# Reading an antibody interface on a tail assembly chaperone

One lysine on our target, a tail assembly chaperone, keeps unusually mixed company. It projects from a helix and meets both chains of our starting antibody Fv, with aromatic rings, a glutamate and another lysine around it.

Here is the target: MPGIFYRRDMNPEEELRFYENLKRDLPGKERELKSMEQTMRGKKGAELDAIKRKAGTLAMEIGGMKNTIKAIKHKRGLK

And here is the starting design: VH: QVQLQQSGPRLVRPSQTLSLTCAISGDSVTSSLDYLSWIRQSPSRGLEWLGRTHIKFYGANDYAVSVKSRITVNPDTSRNQFTLQLNSVTPEDTALYYCAREIFDDDDGYVFYFDYWGQGTLVTVSS VL: QSALTQPASVSGSPGQSITISCTGTSSDVGLWEFVNWYQQHPDKAPKVLLYEVSKRPSGVSSRFSGSKSGNTASLTISGLQAEDQADYHCSSLDDSNRPVFGGGTKLTVL

A model of the two together, with the target as the first chain:
């Protein structure tokens, strides 16, 4: 699972902005994944497989975002 | 409560494909981000993570660099079954193989520990 | 070779506290808060003791505690008991979010 563009050499201002952008974008990504799960209902074969692959890629991205948010939060003592 | 039940042969000859199956049962209310992982254990290398796949989805499989050229994890998410295939085995692949659920905690969204493990399958690669 | 370094063995007497170290790099233990500890008794699958450095799953005794400083995480077992005799494995994520394990530590209770 790729880390999501985290660079340990960011200055404090860049890092905080990156953190805020991740927090801002995460809820939309989570809603998108839930929407994909709903569209799987009643689907079969290649169509279902295609949706499951897209959902898998999005799930991996969400996991990376959450890991990075937690890392920056801990490093900076953020709430 | 989740149970992981493993099955597959215990003896495989060199150059053949090792194939093991893991079935997940029990209360299956899980995060959509949870993984099924394969982990092996040997005296010389200890615990070694091999690969993961999403329990609910496909296509974003992730494999350890050391086995990436030889490994496939094949999900059948409609049956909650997951098959490990490791090609071209050698005696170095002799190990105790586990499947394990890699849990993802929705509260903080940051969990990567193995909360349930299968019973283990000792696989010997020998002539 | 294991990605994370643990002592091969440690020992203690009942009632003592012991500490097991797990040393990685700035790309794994030093990067993430996702350091876990697993206890493994003979002929059993590993069982999680701690996750996220110091958090205990339900049912794990408060005798088990964890900490991390820099690239080294530590598991401390207080009030050592005979049933604590087992192998202990640390794990982390690498910078590609793949699990990596320590070599394991055999704890002997004397």
């Amino acid at each position: 699972m790729p880390g999501i563009f985290y660079r340990r050499d960011m200055n404090p201002e860049e890092e905080l902005r990156f953190y805020e952008n991740l927090k801002r974008d995460l809820p939309g990504k989570e809603r998108e994944l839930k929407s994909m799960e709903q569209t799987m209902r009643g689907k079969k074969g290649a169509e279902l497989d295609a949706i499951k692959r897209k959902a898998g890629t999005l799930a991996m991205e969400i996991g990376g975002m959450k890991n990075t948010i937690k890392a920056i939060k801990h490093k900076r003592g953020l709430k | 409560q989740v149970q992981l039940q493993q099955s597959g042969p215990r003896l495989v000859r060199p150059s053949q494909t090792l194939s093991l199956t893991c079935a997940i049962s029990g209360d299956s209310v899980t995060s959509s981000l949870d993984y099924l992982s394969w982990i092996r254990q040997s005296p010389s290398r200890g615990l070694e993570w091999l690969g993961r796949t999403h329990i609910k989805f496909y296509g974003a499989n992730d494999y350890a660099v050391s086995v990436k050229s030889r490994i496939t994890v094949n999900p059948d998410t409609s049956r909650n079954q997951f098959t490990l295939q490791l090609n071209s085995v050698t005696p170095e692949d002799t190990a105790l193989y586990y499947c394990a659920r890699e849990i993802f905690d929705d509260d903080d969204g940051y969990v990567f520990y193995f909360d349930y493990w299968g019973q283990g399958t000792l696989v010997t690669v020998s002539s | 070779q294991s990605a994370l370094t643990q002592p091969a063995s440690v020992s203690g007497s009942p009632g003592q506290s012991i500490t097991i170290s797990c040393t990685g790099t700035s790309s794994d233990v030093g990067l993430w808060e996702f350091v876990n500890w697993y206890q493994q008794h003979p002929d059993k699958a590993p069982k999680v003791l701690l996750y996220e450095v110091s958090k205990r799953p339900s049912g794990v005794s408060s005798r088990f505690s964890g900490s991390k400083s820099g690239n080294t995480a530590s598991l401390t077992i207080s009030g050592l008991q005979a049933e604590d005799q087992a192998d202990y494995h640390c794990s982390s994520l690498d910078d590609s979010n793949r699990p990596v394990f320590g070599g394991g530590t055999k704890l002997t209770v004397l």

All the structures and effects we discuss come from computation, and none from experiment. Numbering runs sequentially along each chain, without an antibody scheme. We compare each step with the working design, the best variant so far.

## Around target Lys70 and Met60

We begin with heavy-chain G109D and light-chain W32T. The glycine has no stable contact, while the tryptophan lies against target Asn67 and Ala71. Predicted binding is about the same, so we keep the start. Both new residues only graze the target, but light-chain Phe34 picks up target Ala71, perhaps covering for the missing ring.

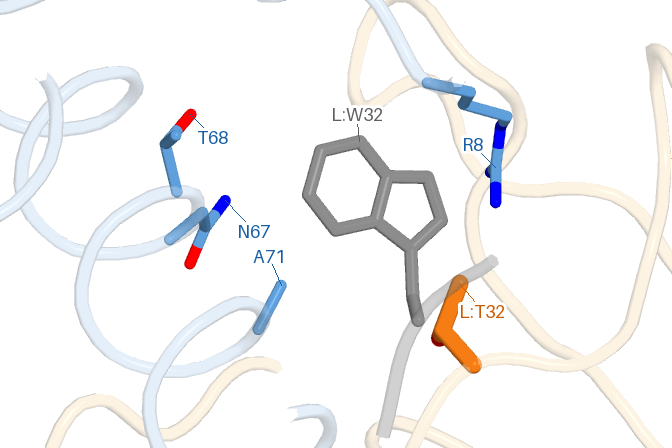
Light-chain W32T near target Arg8, Asn67 and Ala71, with the old side chain gray, the new one orange and target residues blue. The close-ups each come from a single predicted structure, whose polar contacts are dashed; some don't hold up in repeat predictions, and the text doesn't count them.

Step two pairs heavy-chain A60Y with light-chain E52S. The alanine touches target Met60, and the glutamate forms a salt bridge with target Lys70, our opening lysine. The pair is predicted to leave binding much as it is. Tyrosine still meets the methionine, and serine hydrogen-bonds to the lysine, so a neutral polar partner may suffice there.

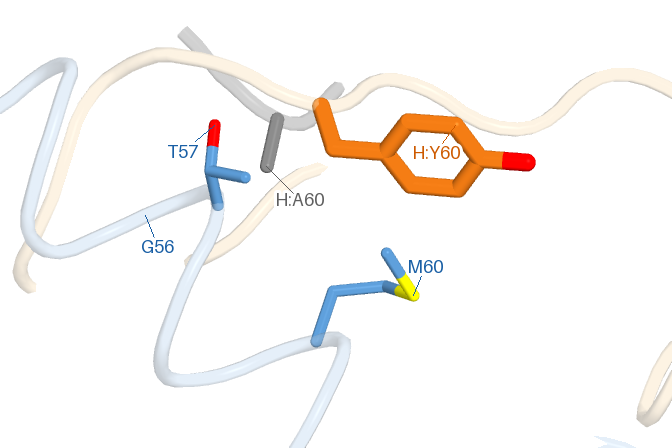
Heavy-chain A60Y with target Gly56, Thr57 and Met60.

Next come heavy-chain Y110D and light-chain W32M. The tyrosine spans target Lys66, Asn67 and Lys70, and the tryptophan covers target Asn67 and Ala71. Computed binding hardly moves. Aspartate makes only glancing contact and methionine nothing lasting. Light-chain Phe34 again reaches target Ala71, and heavy-chain Ser32 hydrogen-bonds to target Glu37, which may compensate.

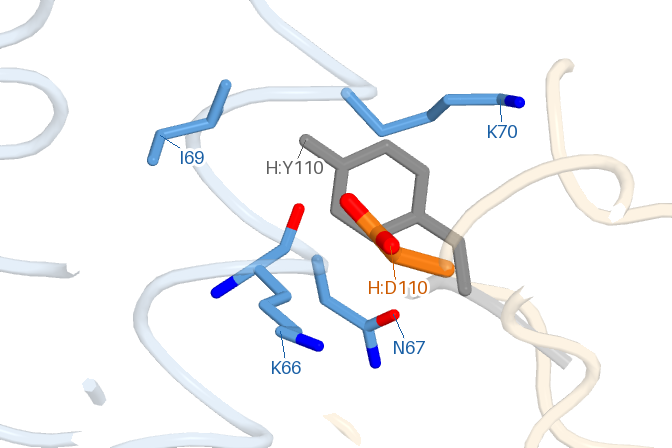
Heavy-chain Y110D with target Lys66, Asn67 and Lys70.

In heavy-chain K56R/G109Y, we replace a lysine that skims target Glu37 and Lys52, and a glycine with no regular partner. Binding is predicted to stay level. The tyrosine rests on target Lys70 while the arginine remains peripheral, so an added contact need not bring a gain.

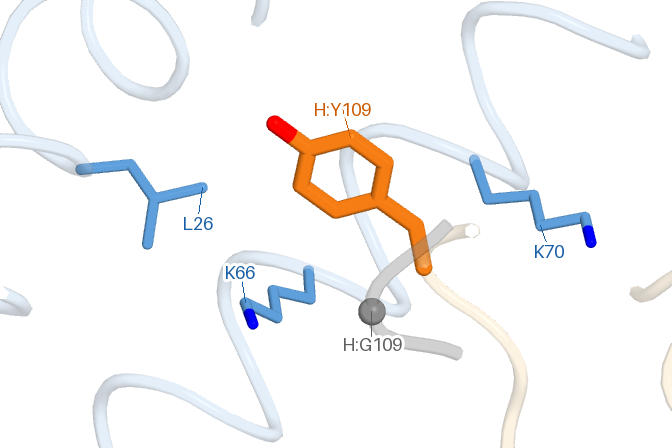
Heavy-chain G109Y with target Leu26, Lys66 and Lys70.

## From target Lys52 to His74

Now consider heavy-chain R52Y/Y58E. The arginine has no consistent contact, whereas the tyrosine lies on target Asp49 and Lys52, sharing a backbone hydrogen bond with the latter. This step is predicted to diminish binding greatly. The complex cannot be modelled reliably, so we have no new contacts to read. A glutamate near target Asp49 could be repelled, but the other replacement could also disturb the loop.

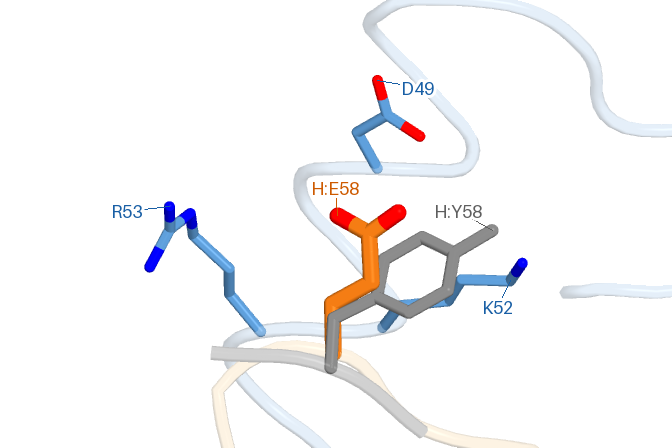
Heavy-chain Y58E with target Asp49, Lys52 and Arg53.

Step six combines heavy-chain Y110D with light-chain E33S. The tyrosine lies along target Lys66, Asn67 and Lys70, and the glutamate hydrogen-bonds to target His74. We see no real change in predicted binding. Aspartate keeps contact with target Lys66, and serine touches the histidine without the hydrogen bond, suggesting that neither original side chain is essential.

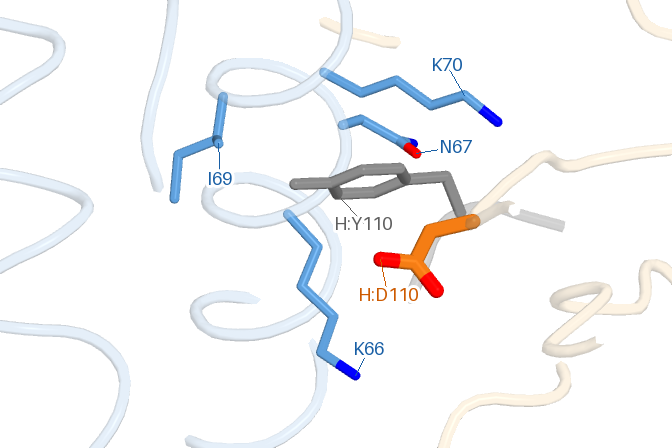
Heavy-chain Y110D beside target Lys66, Asn67, Ile69 and Lys70.

Heavy-chain Y35N/F112S replaces rings that brush target Met60 and Asn67, respectively. The predicted effect on binding is neutral. The small polar residues stay marginal. Heavy-chain Arg52 gains target Met60, while heavy-chain Phe57 loses target Ala59 and heavy-chain Tyr58 loses its backbone bond, changes that may offset one another.

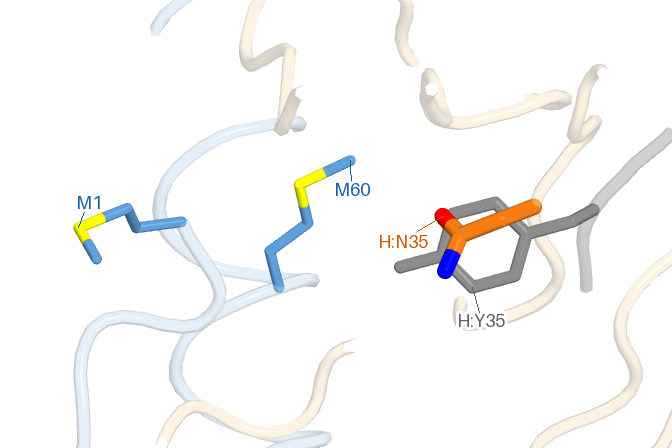
Heavy-chain Y35N with target Met1 and Met60.

Still working from the start, we try heavy-chain A60G and light-chain E33L. The alanine sits on target Met60, and the glutamate bonds to target His74. Together they are predicted to boost binding, and both enter the working design. Glycine largely releases the methionine, leucine lies against target Lys70 and His74, and heavy-chain Ser32 bonds to target Glu37. Leucine may suit the lysine's hydrocarbon stem, or glycine may relax its loop; we cannot separate the two.

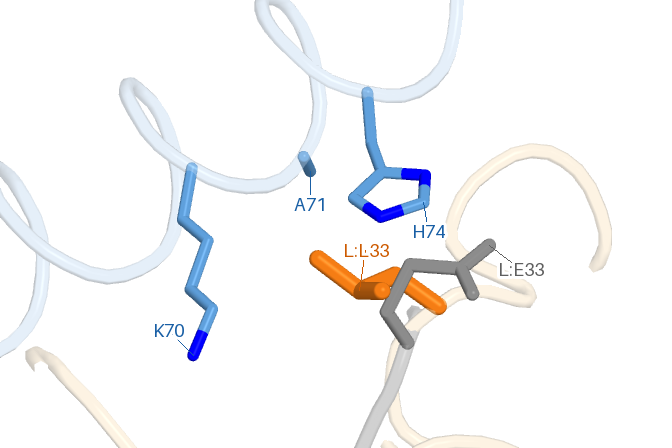
Light-chain E33L with target Lys70, Ala71 and His74.

## The target's N-terminal loop and the patch around Glu37

On this background we make heavy-chain Y110K and light-chain S27Y. The tyrosine now rests on target Lys66, and the serine just reaches target Arg8. Binding is expected to remain similar, so neither is kept. The new lysine finds no steady partner, while the new tyrosine lies against the arginine, possibly trading one contact for another.

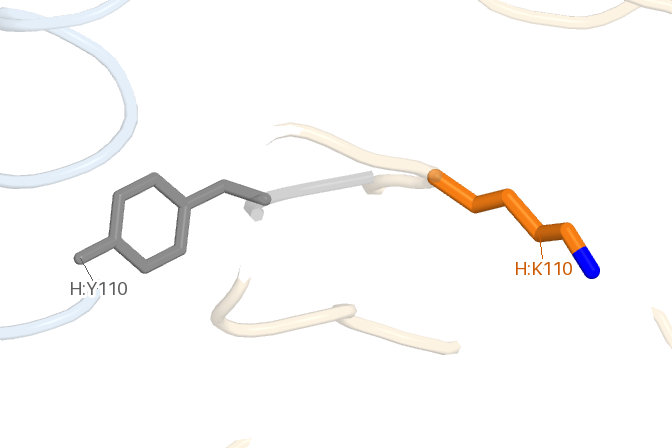
Heavy-chain Y110K, with the old binder overlaid on the new pose and no target residue near enough to draw.

Step ten brings heavy-chain S32D and light-chain S96Y. The first serine hydrogen-bonds to target Glu37, and the second grazes target Phe5. Modelled binding holds steady. Aspartate touches target Leu33 but puts its negative charge near the glutamate. That cost may be balanced by the tyrosine settling on target Phe5 and a new salt bridge from heavy-chain Asp106 to target Lys66.

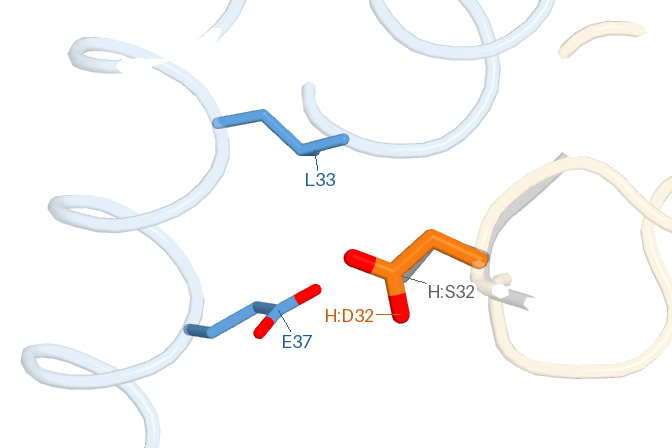
Heavy-chain S32D with target Leu33 and Glu37.

What about heavy-chain F57D with light-chain N97T? The phenylalanine covers target Leu33, Glu37, Met40, Ala55, Gly56 and Ala59, while the asparagine lightly touches target Ile4, Gly64 and Asn67. The pair is predicted to diminish binding sharply, and no trustworthy arrangement of the complex emerges. Burying a charge in a largely nonpolar patch, beside a glutamate, is the likely problem, though the threonine may contribute.

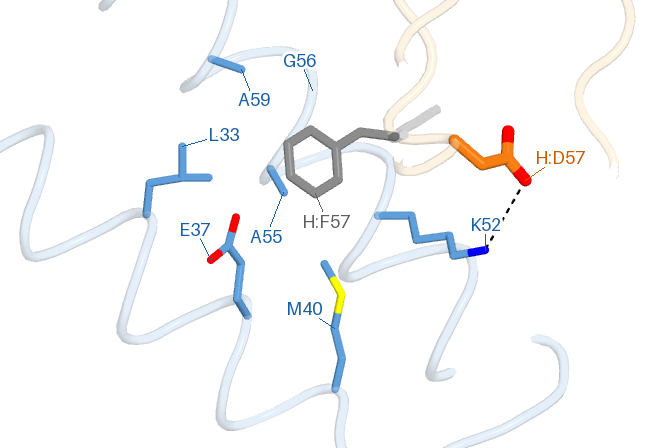
Heavy-chain F57D with target Leu33, Glu37, Met40, Ala55 and Ala59.

We return to heavy-chain S32D, this time with light-chain L31F. The serine bonds to target Glu37, and the leucine leans on target Tyr6. This combination is predicted to diminish binding. Aspartate again faces a like charge, and phenylalanine contacts target Arg8 and Ala71 instead of the tyrosine. Step ten makes the phenylalanine a suspect, but the aspartate's cost may simply go uncompensated here.

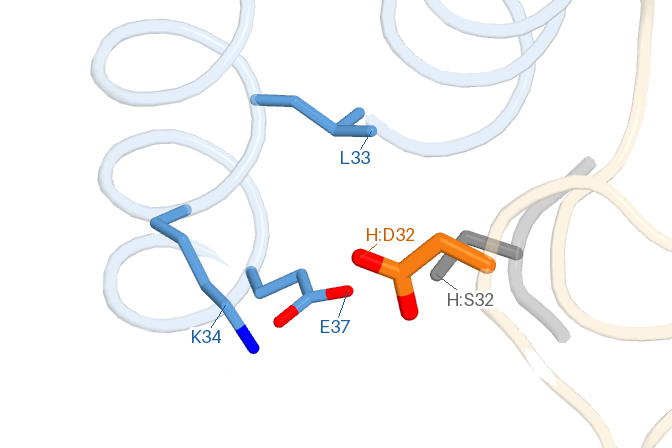
Heavy-chain S32D with target Leu33, Lys34 and Glu37.

## The helical surface around target Ala59 and Gly63

Next we take heavy-chain F104Y and light-chain L33E. The phenylalanine sits over target Gly63, and the leucine touches target Lys70 and His74. Predicted binding is essentially unchanged, and the working design stands. Tyrosine makes no persistent contact, glutamate retains the histidine, and light-chain Trp32 regains target Ala71. This cautions us against crediting step eight to the leucine alone.

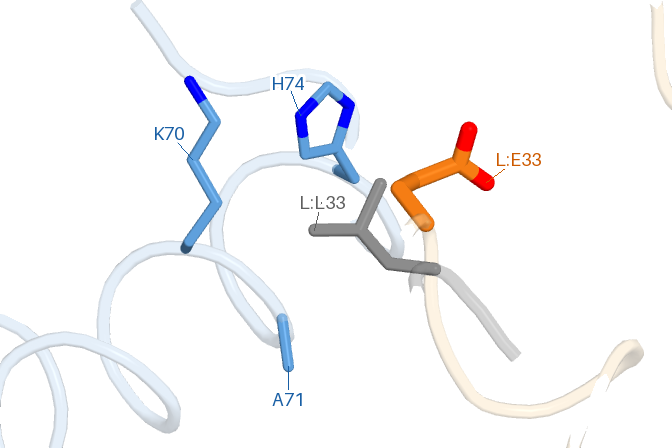
Light-chain L33E with target Lys70, Ala71 and His74.

Heavy-chain F57L/I103R changes the ring covering the patch around target Met40 and Ala55, plus an isoleucine without stable target contact. It is predicted to boost binding, and we carry both replacements forward. Leucine keeps target Met40, Ala55 and Gly56 but gives up Leu33, Glu37 and Ala59. A smaller nonpolar group may fit more comfortably. The arginine has no steady contact either, although it could act indirectly.

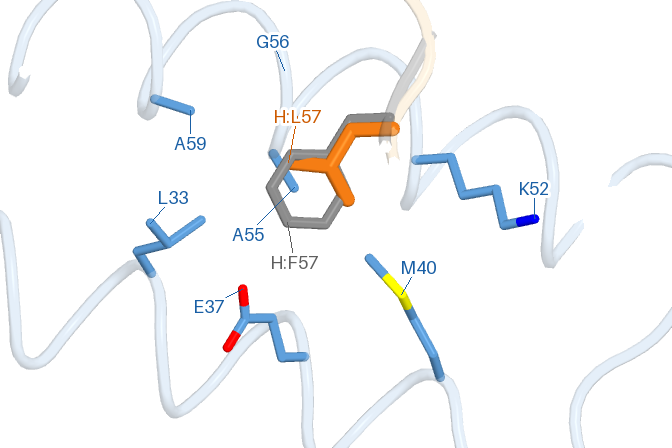
Heavy-chain F57L with target Glu37, Met40, Ala55 and Gly56.

Now we replace two leucines that share a number, through heavy-chain L33N and light-chain L33E. The first lies on target Ala59 and Ile62, the second on target Lys70 and His74. Binding is predicted to diminish by a wide margin. Asparagine keeps only the alanine, glutamate only the histidine, and heavy-chain Thr77 loses its hydrogen bond to target Lys52. Since the light-chain replacement is tolerated in step thirteen, lost nonpolar packing on the heavy chain seems the likelier cause.

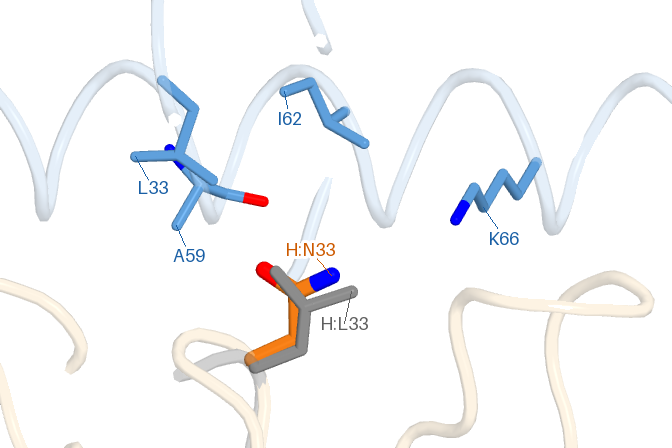
Heavy-chain L33N with target Leu33, Ala59, Ile62 and Lys66.

Step sixteen is heavy-chain L57F/G109F. The leucine meets target Met40, Ala55 and Gly56, and the glycine skirts target Lys70. These replacements are predicted to diminish binding. Heavy-chain Phe57 recovers its broad footprint, while heavy-chain Phe109 scarcely engages the lysine. Alongside step fourteen, this suggests that leucine fits better despite touching less, though neither step isolates it.

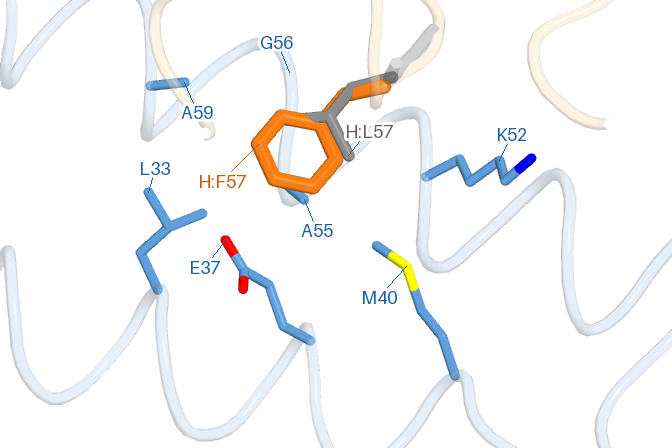
Heavy-chain L57F with target Leu33, Glu37, Met40, Ala55 and Ala59.

## The flanks at target Arg53 and His74

We turn to heavy-chain Y58L and light-chain L93F. The tyrosine lies along target Asp49, Lys52 and Arg53, and the leucine only brushes target Asn67. This step is predicted to boost binding, and both join the working design. Each new residue keeps its predecessor's contacts, including the backbone bond to target Lys52, so those contacts do not explain the gain. A shift in seating might: heavy-chain Phe112 gains target Gly63, light-chain Trp32 gains target Ala71, and light-chain Phe34 gains target His74, while light-chain Leu33 loses its packing.

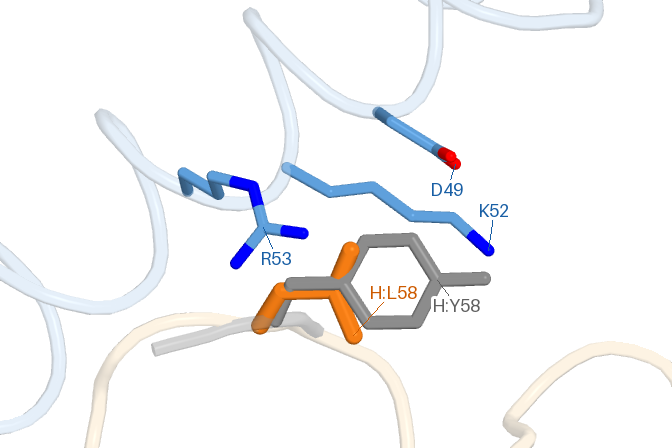
Heavy-chain Y58L with target Asp49, Lys52 and Arg53.

Consider heavy-chain K56Y with light-chain F34W. The lysine grazes target Lys52, and the phenylalanine covers target Asn67, Lys70, Ala71 and His74. The pair is predicted to diminish binding, so we leave it behind. Both positions keep their partners, but light-chain Asp28 loses a backbone hydrogen bond to target Arg8. The bulkier tryptophan may nudge its loop, although the cause remains uncertain.

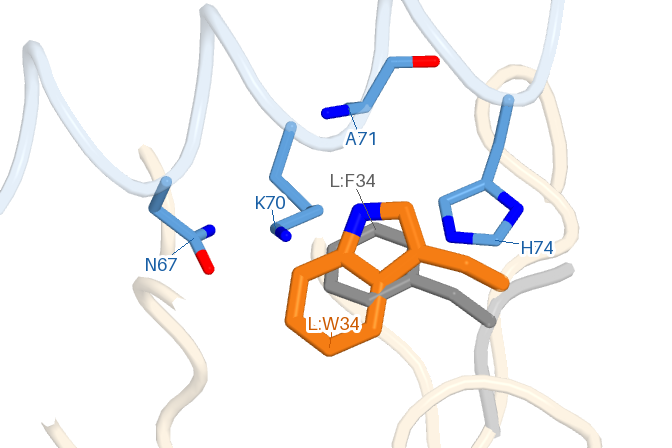
Light-chain F34W with target Asn67, Lys70, Ala71 and His74.

## The whole interface

The best design of the series carries heavy-chain F57L/Y58L/A60G/I103R and light-chain E33L/L93F, which together are predicted to boost binding greatly over the start.

Its sequence is: VH: QVQLQQSGPRLVRPSQTLSLTCAISGDSVTSSLDYLSWIRQSPSRGLEWLGRTHIKLLGGNDYAVSVKSRITVNPDTSRNQFTLQLNSVTPEDTALYYCARERFDDDDGYVFYFDYWGQGTLVTVSS VL: QSALTQPASVSGSPGQSITISCTGTSSDVGLWLFVNWYQQHPDKAPKVLLYEVSKRPSGVSSRFSGSKSGNTASLTISGLQAEDQADYHCSSFDDSNRPVFGGGTKLTVL

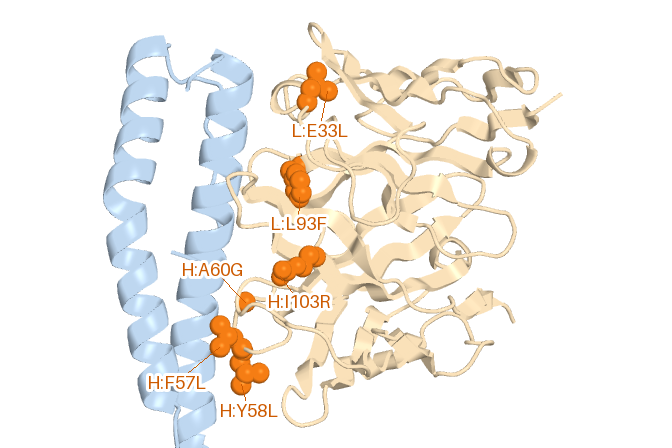
The final complex, with the target pale blue, the binder pale orange and side chains that differ from the start as orange spheres.

So what does this target want? Remembering that every replacement comes with a partner, we can say that the predictions favor medium-sized nonpolar side chains against its helices. Heavy-chain Leu33 meets target Ala59 and Ile62, and heavy-chain Leu57 meets target Met40, Ala55 and Gly56. Heavy-chain Leu58 lies along target Asp49, Lys52 and Arg53, with a backbone hydrogen bond to the lysine.

On the light chain, the favored design keeps Phe34 against the target surface from Asn67 to His74. Light-chain Leu31 rests on target Tyr6, while backbone hydrogen bonds and a salt bridge from light-chain Asp95 hold target Arg8. Our conspicuous target Lys70 appears fairly tolerant of different neighbors.

The predictions argue most strongly against variants with acids at heavy-chain positions 57 or 58, or a polar residue at heavy-chain 33. More tentatively, they disfavor larger aromatics at heavy-chain 57 and light-chain 31 and 34. They favor a comfortable nonpolar fit over simply adding contacts.